# Designing a nanobody against a cysteine-rich CPCC domain-containing protein

The target is a bacterial cysteine-rich CPCC domain-containing protein, possibly a single domain of it.

Target sequence: MGYTCLVCNYDGLFEQPYTNGIASDEICPCCGFQYGYDDFDKKNSTFEEWRNRWIEEGCKWYSRSRKVPDKWDANEQLNIFRKTE

Starting nanobody, numbered sequentially along the chain: EVQLLESGGGLVQPGGSLRLSCAASGRTSSINFMGWFRQAPGKGREFVATILWSLGTPYYGDSVKGRFTISRDNSKNTAYLQMNSLRAEDTAVYYCAAKVTYSGPVREAENYNYWGQGTQVTVSS

In silico complex, binder last:
């Protein structure tokens, strides 16, 4: 159990992305976004731009040091973006 | 199973416009992307455009960026490709395609699971 990435919705971060406005420095092992670096001004467009590029490239697992979870599935992870009827 | 019904092709002069439609039926809730590839005679399929269904995010091939616009109407399970400023090199059969996974680059035809039968677009004087 862990914290949720604001870019790709991976839920295994070690730290909250932000605590009292201060970024964690964590690199999401799933999408590669680094808090405190890639979020320079915390705009939604920055998160969206990274997500869009990650999706375009096929939702590849980023980390070489942290193994992809068993049965990890980008479809399930991104399902929160599907509309309800 | 997903079925894709295409419409909107035809003959148009250079500089003209056409709008293609692709209506999905069947298990449409499985569709993550819907878009178009095109194939001119004697050439391989070229990525034209695709749209991320959930968010409406468009992706374009380099040769059409700025001239073509992809959109979707979620209530009709239909994608639209507005083609403006058409050129002779846009002449091709346009195939609608649906991708039911997030895995694999969206620009690669092999990652698309369902295909329409194609519609001819001809740009000629």

All structures and binding effects described here come from computation, and none has been measured.

## The CDR loops and the target helices

Step 1 applies L52I+W53E+G104Y+V106Y to the starting nanobody, and the modelled interface deteriorates sharply. In the parent sequence, L52 of CDR2 rests against target I55, while W53 has no steady partner. In CDR3, G104 grazes target E57 and G58, and V106 lies against target E56, sharing a backbone-to-backbone hydrogen bond with it. The variant has no reliable docked position, so its new contacts are unknown. Two tyrosines may crowd the end of this target helix, but any of the swaps could be responsible. The parent sequence stays.

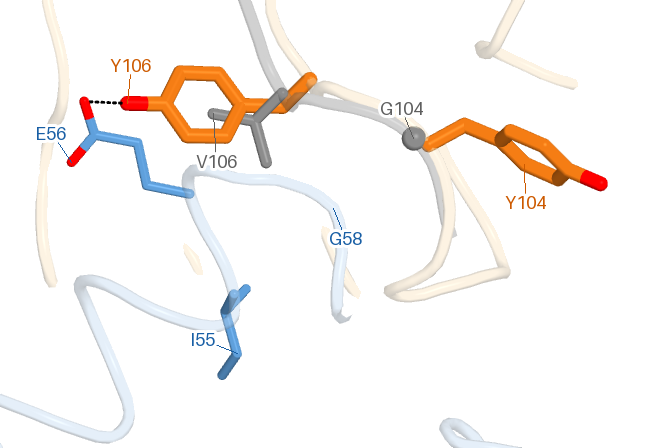
V106Y and G104Y beside target I55, E56 and G58, with old side chains in gray, new ones in orange and target residues in blue. Dashes in these pictures mark polar contacts in a single prediction; the description keeps to bonds found in a majority of the models.

Step 2, S30Y+T101P, ranks worse and is dropped. Before the swaps, S30 in CDR1 makes no lasting contact and T101 in CDR3 only brushes target N75. Afterwards, the nanobody cannot be placed with confidence. Proline removes a backbone NH and restricts loop shape, which might disturb the neighbouring Y102, a binder residue spanning target I55, C59, A74, N75 and L78. An effect of the bulkier Y30 is also possible.

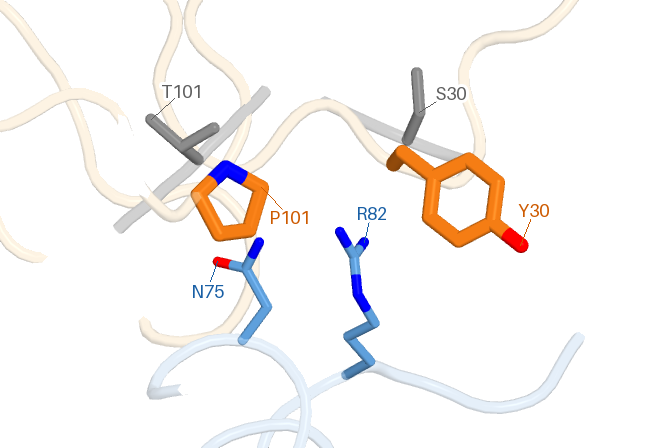
T101P and S30Y laid onto the parent's pose, with target N75 and R82.

In step 3, F33L+Y59F+G104W+P105R underperforms badly in silico, leaving the parent sequence in place. Binder F33, in CDR1, originally leans on target I55. Binder Y59, in CDR2, touches target E56 and hydrogen-bonds to the backbone of target N52. The G104–P105 turn skims target residues 56 to 58. The swaps shrink one hydrophobic side chain, remove a hydroxyl and put two large residues into that turn. With no dependable pose for the variant, these effects cannot be separated.

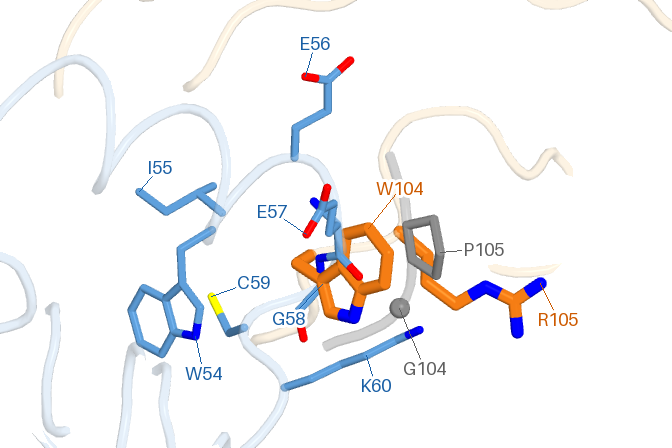
G104W and P105R laid onto the parent's pose, with the target stretch from W54 to K60.

Step 4 introduces L52S+P105T, and the modelled interface improves. Proline 105 made only glancing contact, whereas threonine hydrogen-bonds to the backbone of target E56. Unlike proline, threonine has both an NH and a hydroxyl to offer the exposed carbonyls at the end of a helix. Binder Y59 also settles against target N52.

There are losses too. Binder S52 no longer reaches target I55, binder N32 loses a hydrogen bond to target N75, and Y102 leaves target A74. The new bond plausibly outweighs these, although neither swap is tested alone. This variant becomes the parent sequence.

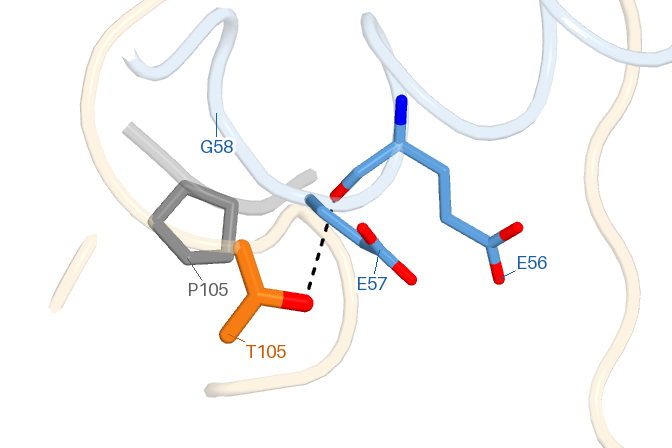
P105T beside target E56, E57 and G58.

## The surface around target I55 and C59

With Y59W+Y102L in step 5, the design outperforms its parent in silico. Binder W59 gives up tyrosine's hydrogen bond to the target N52 backbone, but keeps contact with N52 and E56 and extends to I55. In CDR3, L102 retains target C59 and N75, gains A74, and releases I55 and L78.

Target I55 thus passes from one binder loop to another. A broad ring may suit the face of this helix, while a compact aliphatic side chain may sit more easily between the target's C59 loop and N75 helix. Both swaps are carried forward.

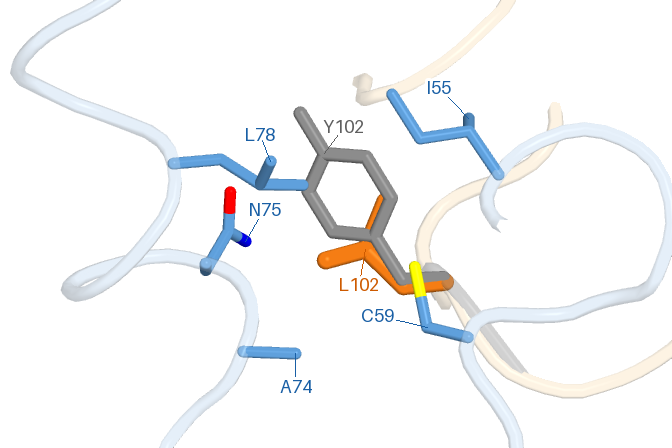
Y102L among target I55, C59, A74, N75 and L78.

Step 6, T57V+S103Y, ranks about level with the parent sequence. In CDR2, valine touches target N52 just as the similarly shaped threonine did. In CDR3, serine only grazed target G58, whereas tyrosine lies against target C59, W72 and A74 and hydrogen-bonds to the A74 backbone. Binder S54 and L55 also pick up target R82, through a hydrogen bond and side-chain contact respectively. The added contacts do not explain the flat result, and the pair is not adopted.

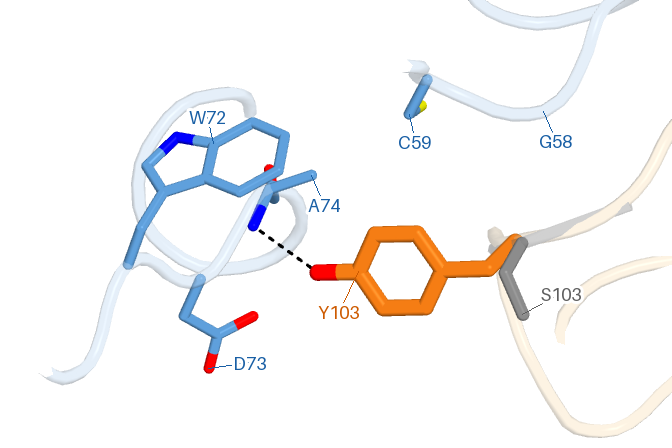
S103Y with target G58, C59, W72, D73 and A74.

Step 7 combines L102T+S103Y+G104M+R107Y, all in CDR3, and ranks far worse. No trustworthy pose emerges. In the parent sequence, L102 fits against target C59, A74 and N75, S103 and G104 skim the surface around target G58, and R107 forms a salt bridge with target E56. Tyrosine cannot replace that charge pairing, and threonine offers less hydrophobic surface than leucine. Since S103Y was tolerated in step 6, suspicion falls mainly on the other swaps. None is kept.

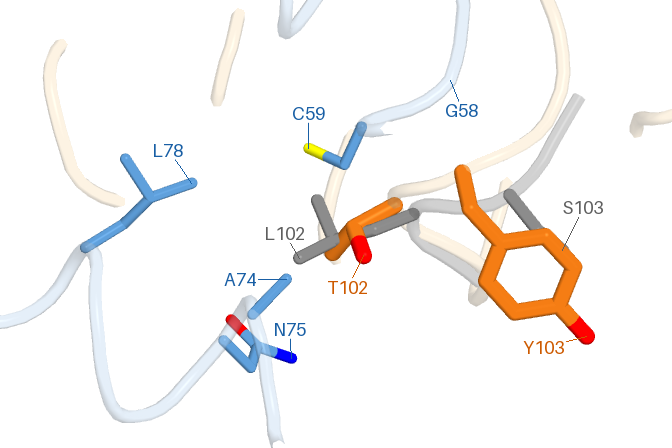
L102T and S103Y laid onto the parent's pose, with target G58, C59, A74, N75 and L78.

After N32F+S103A in step 8, the modelled interface is essentially unchanged. Binder N32, in CDR1, hydrogen-bonds to target N75 in the current parent, and phenylalanine replaces that bond with simple surface contact. Alanine 103 grazes target G58 as serine did. Neither the amide nor the hydroxyl appears essential, and the parent sequence is retained.

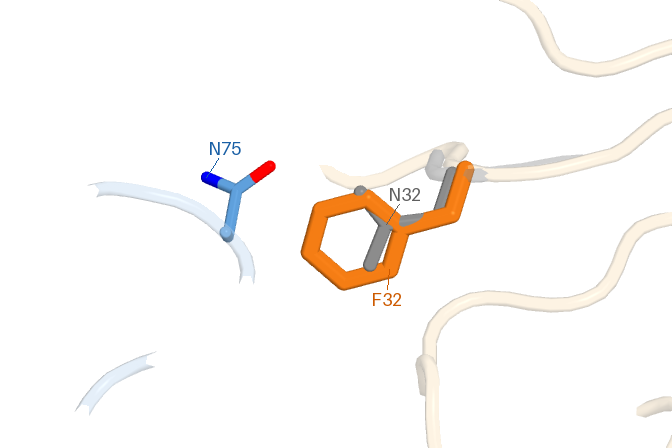
N32F beside target N75.

Step 9 brings S52I+T57V+W59F+S103Y, which ranks better. Binder I52 regains a light touch on target I55, and V57 stays against target N52. F59 covers target N52, I55 and E56, as tryptophan did, with a smaller ring. Y103 again reaches target C59 and W72, and both contacts A74 and hydrogen-bonds to its backbone.

Because T57V+S103Y made no difference in step 6, the gain seems to need S52I, W59F or both, perhaps through a closer hydrophobic fit around target I55. All four swaps enter the parent sequence.

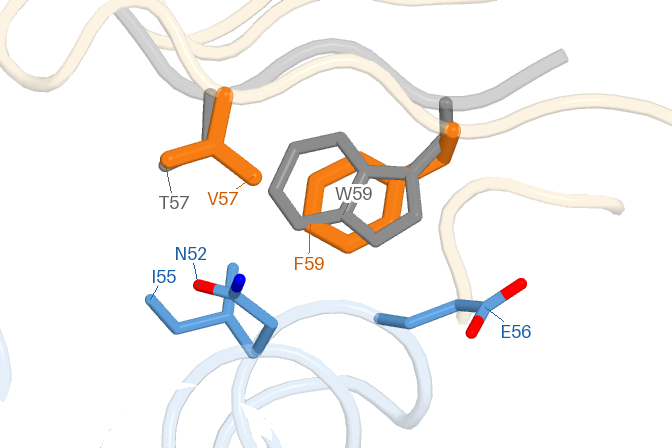
W59F and T57V against target N52, I55 and E56.

## The E56 salt bridge and the F81–R82 edge

In step 10, L102H+R107N makes the modelled interface deteriorate severely, and the variant is discarded. Binder L102 has been nestled among target C59, A74, N75 and L78, with R107 paired to target E56. Histidine brings a polar ring to a largely nonpolar site, and asparagine is too short and uncharged to reproduce the salt bridge. Either could explain why no convincing complex is predicted.

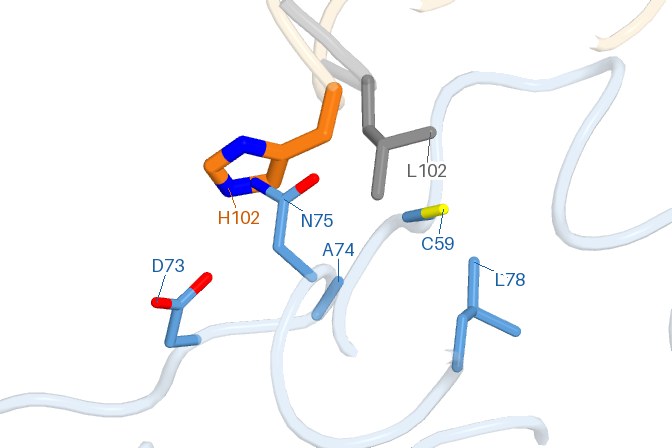
L102H laid onto the parent's pose, with target C59, D73, A74, N75 and L78.

Step 11 alters CDR2 with S54E+L55F and underperforms in silico. In the parent sequence, S54 touches target R82 and shares a backbone hydrogen bond with target K83. Glutamate forms a salt bridge with R82, but the backbone bond is lost. Binder F55 keeps leucine's contact with target F81 and adds R82. Nearby, binder I52 moves closer to target I55 while F59 loses it. An exposed salt bridge may be poor compensation for these losses, and the pair is set aside.

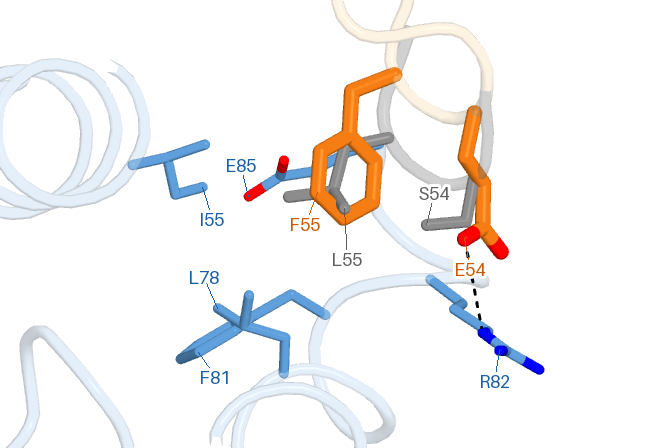
L55F and S54E with target I55, L78, F81, R82 and E85.

L55F+L102V, in step 12, performs about as well in silico as the parent sequence, which stays. Binder F55 now spreads from target F81 to I55 and R82. The shorter V102 holds target C59, A74 and N75 but falls short of L78. Elsewhere, binder N32 hydrogen-bonds to target R82, G104 forms a backbone bond with target G58, and I52 closes on target I55.

As in step 11, the S54–K83 bond and the contact of F59 with target I55 disappear. Those losses can therefore be absorbed, which suggests that E54 contributes to the earlier decline, unless V102 compensates here.

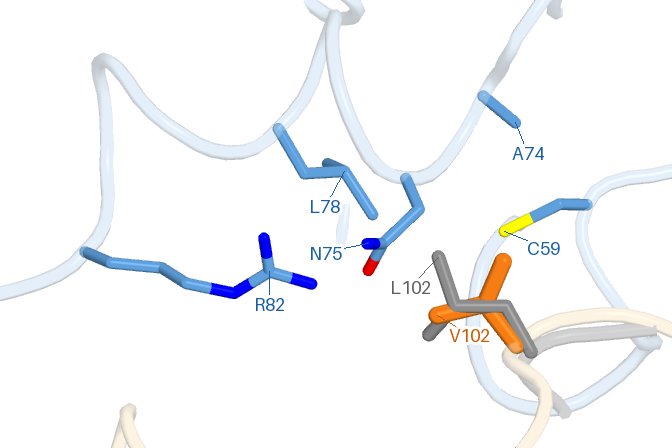
L102V with target C59, A74, N75, L78 and R82.

## Binder position 59 and the tip of CDR3

Step 13, F59Y+L102Y, ranks much worse and is not retained. Both positions revert to their starting residues. Binder Y59 recovers the hydrogen bond to the target N52 backbone but loses I55. Y102 takes up target I55 and leaves A74, keeping C59, N75 and L78, and binder I52 also presses on I55.

This mirrors step 5, where replacing both tyrosines helped. The predictions seem to prefer position 59 on target I55 and position 102 on target A74, even at the price of a hydrogen bond. Which tyrosine costs more is unresolved.

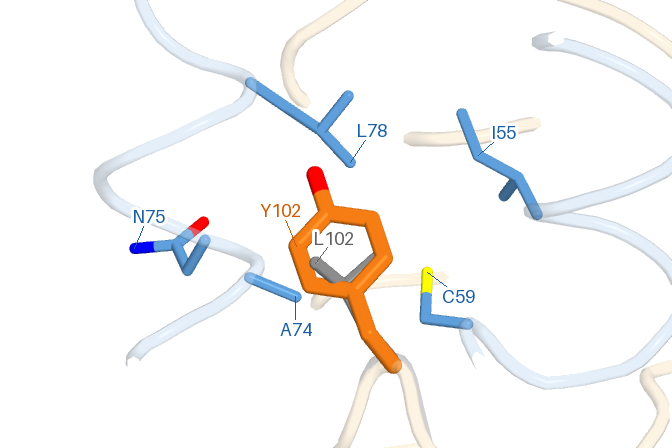
L102Y among target I55, C59, A74, N75 and L78.

Step 14 tests Y103S+T105Y, with no appreciable change in rank. Serine surrenders the contacts of Y103 with target C59, W72 and A74, including the hydrogen bond, and merely brushes G58. Y105 lies against target E56, replacing threonine's bond to that backbone and its contact with E57. Binder S54 also slips off target R82. The contacts do not account for such tolerance, though it agrees with step 6 in suggesting that Y103 is optional. The parent sequence stands.

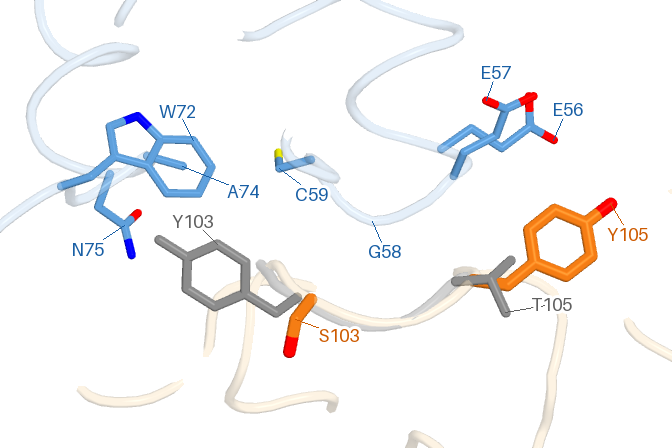
Y103S and T105Y with target E56 to C59, W72, A74 and N75.

With L102F+G104S+T105F+V106E in step 15, the modelled interface deteriorates greatly, and no pose can be trusted. The swaps enlarge L102 in its site by target C59 and L78, and restrict the flexible G104 near target G58. They also remove the T105 hydroxyl and put a negative charge where V106 touches target E56. Repulsion between glutamates is a plausible cause, as is crowding at position 102. The variant is dropped.

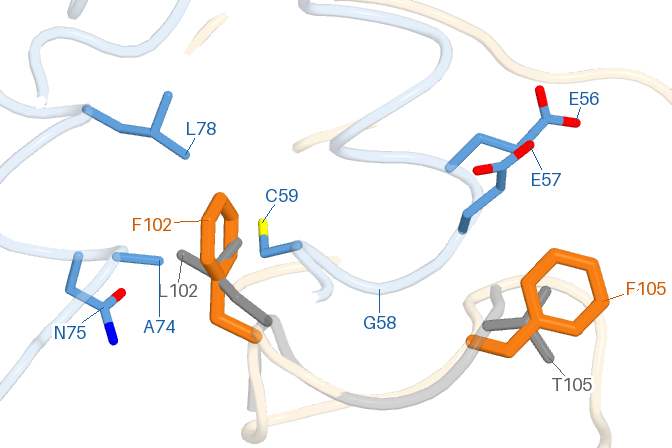
L102F and T105F laid onto the parent's pose, with target E56 to C59, A74, N75 and L78.

Step 16, F59Y+L102Y+Y103G+T105P, underperforms by a wide margin in silico and is also dropped. The tyrosines behave as in step 13: Y59 trades target I55 for a bond to the N52 backbone, and Y102 trades target A74 for I55, which binder I52 also contacts. G103 only skims target G58, abandoning C59, W72 and A74. P105 keeps target E57 but cannot donate a hydrogen bond to E56. The tyrosine pair already causes a large decline, so the other swaps cannot be judged here.

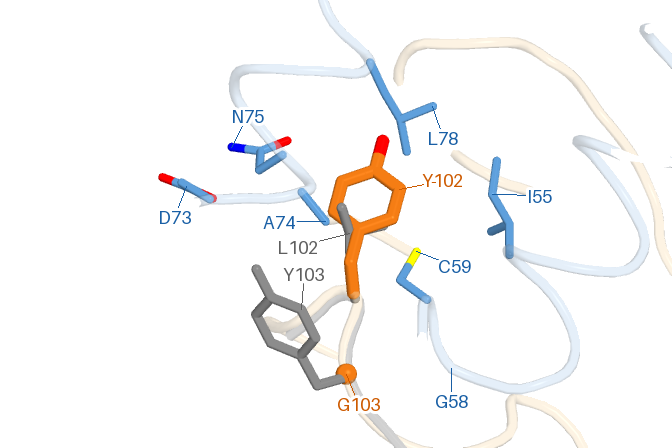
L102Y and Y103G with target I55, G58, C59, D73, A74, N75 and L78.

For V57N+F59M in step 17, the ranking is again far worse, and the parent sequence holds. Binder N57 keeps valine's contact with target N52 and adds a hydrogen bond to target E48. M59, however, touches only target E56, losing N52 and I55, while binder I52 draws nearer to I55. A flexible methionine probably covers the helix less well than a flat ring, although burying the polar N57 may also carry a cost.

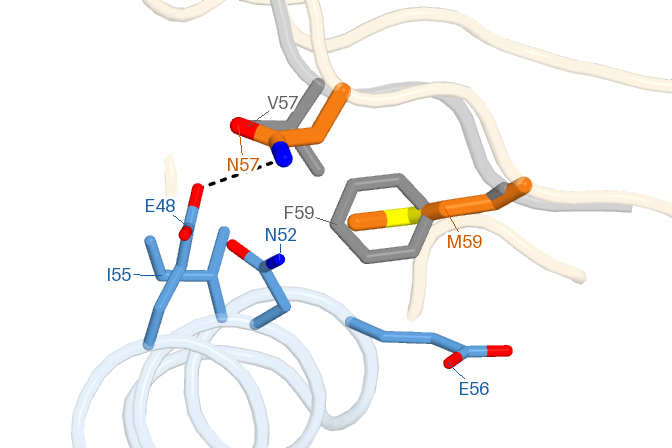
F59M and V57N with target E48, N52, I55 and E56.

Step 18 makes W53R+G104D, and the modelled interface improves. Binder R53, like the tryptophan before it, has no steady target contact. D104 grazes target E57 and G58 much as glycine did. The new interaction lies elsewhere, in a hydrogen bond from binder framework R72 to the backbone of target K83. Local contacts do not explain the gain, which may come from a subtle change in loop shape or docking angle. Both swaps are kept.

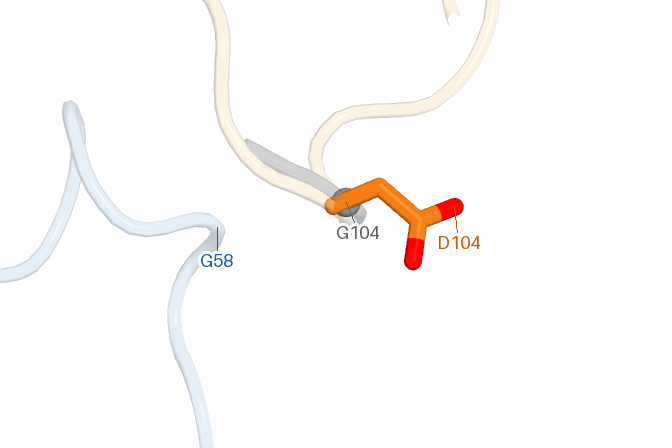
G104D beside target G58.

## The complete interface

The design from step 18 is the best overall. It ranks far better than the starting nanobody, and its interface is predicted with confidence. Relative to the start, it carries L52I+W53R+T57V+Y59F+Y102L+S103Y+G104D+P105T.

Final sequence: EVQLLESGGGLVQPGGSLRLSCAASGRTSSINFMGWFRQAPGKGREFVATIIRSLGVPFYGDSVKGRFTISRDNSKNTAYLQMNSLRAEDTAVYYCAAKVTLYDTVREAENYNYWGQGTQVTVSS

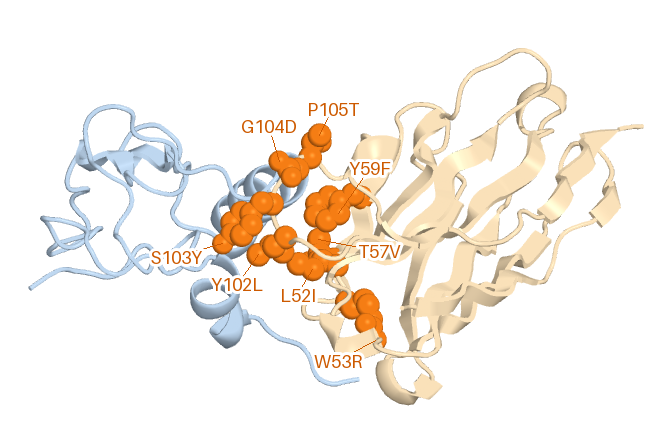
The whole final complex, with the target in pale blue, the binder in pale orange and side chains that differ from the start as orange spheres.

## What this target wants from a binder

On the helix bearing target N52, I55 and E56, the predictions favor hydrophobic cover. Phenylalanine or tryptophan at binder position 59 spans these residues, flanked by F33 on target I55 and valine or threonine at position 57. At target C59, A74 and N75, they favor an aliphatic residue at position 102, with leucine preferred by the retained designs and valine tolerated alongside L55F. Y103 extends this patch to target W72 but appears dispensable.

Target E56 is the polar anchor in the models, engaged by T105, the V106 backbone and the positive charge of R107. At the far edge, binder L55 meets target F81, while S54 and framework R72 hydrogen-bond to the target K83 backbone. The backbone of framework N74 bonds to target E85, although binder D73 places a like charge nearby.

The clearest thing to avoid is tyrosine at both 59 and 102. The predictions also disfavor variants with methionine at 59, glutamate at 54, a polar or aromatic residue at 102, a bulky residue at 104, or a replacement for V106 or R107, though each of these is seen only alongside other swaps. Overall, they favor well-fitted nonpolar side chains around target I55 and C59, and an extra hydrogen bond or salt bridge does not reliably make up for disturbing that fit.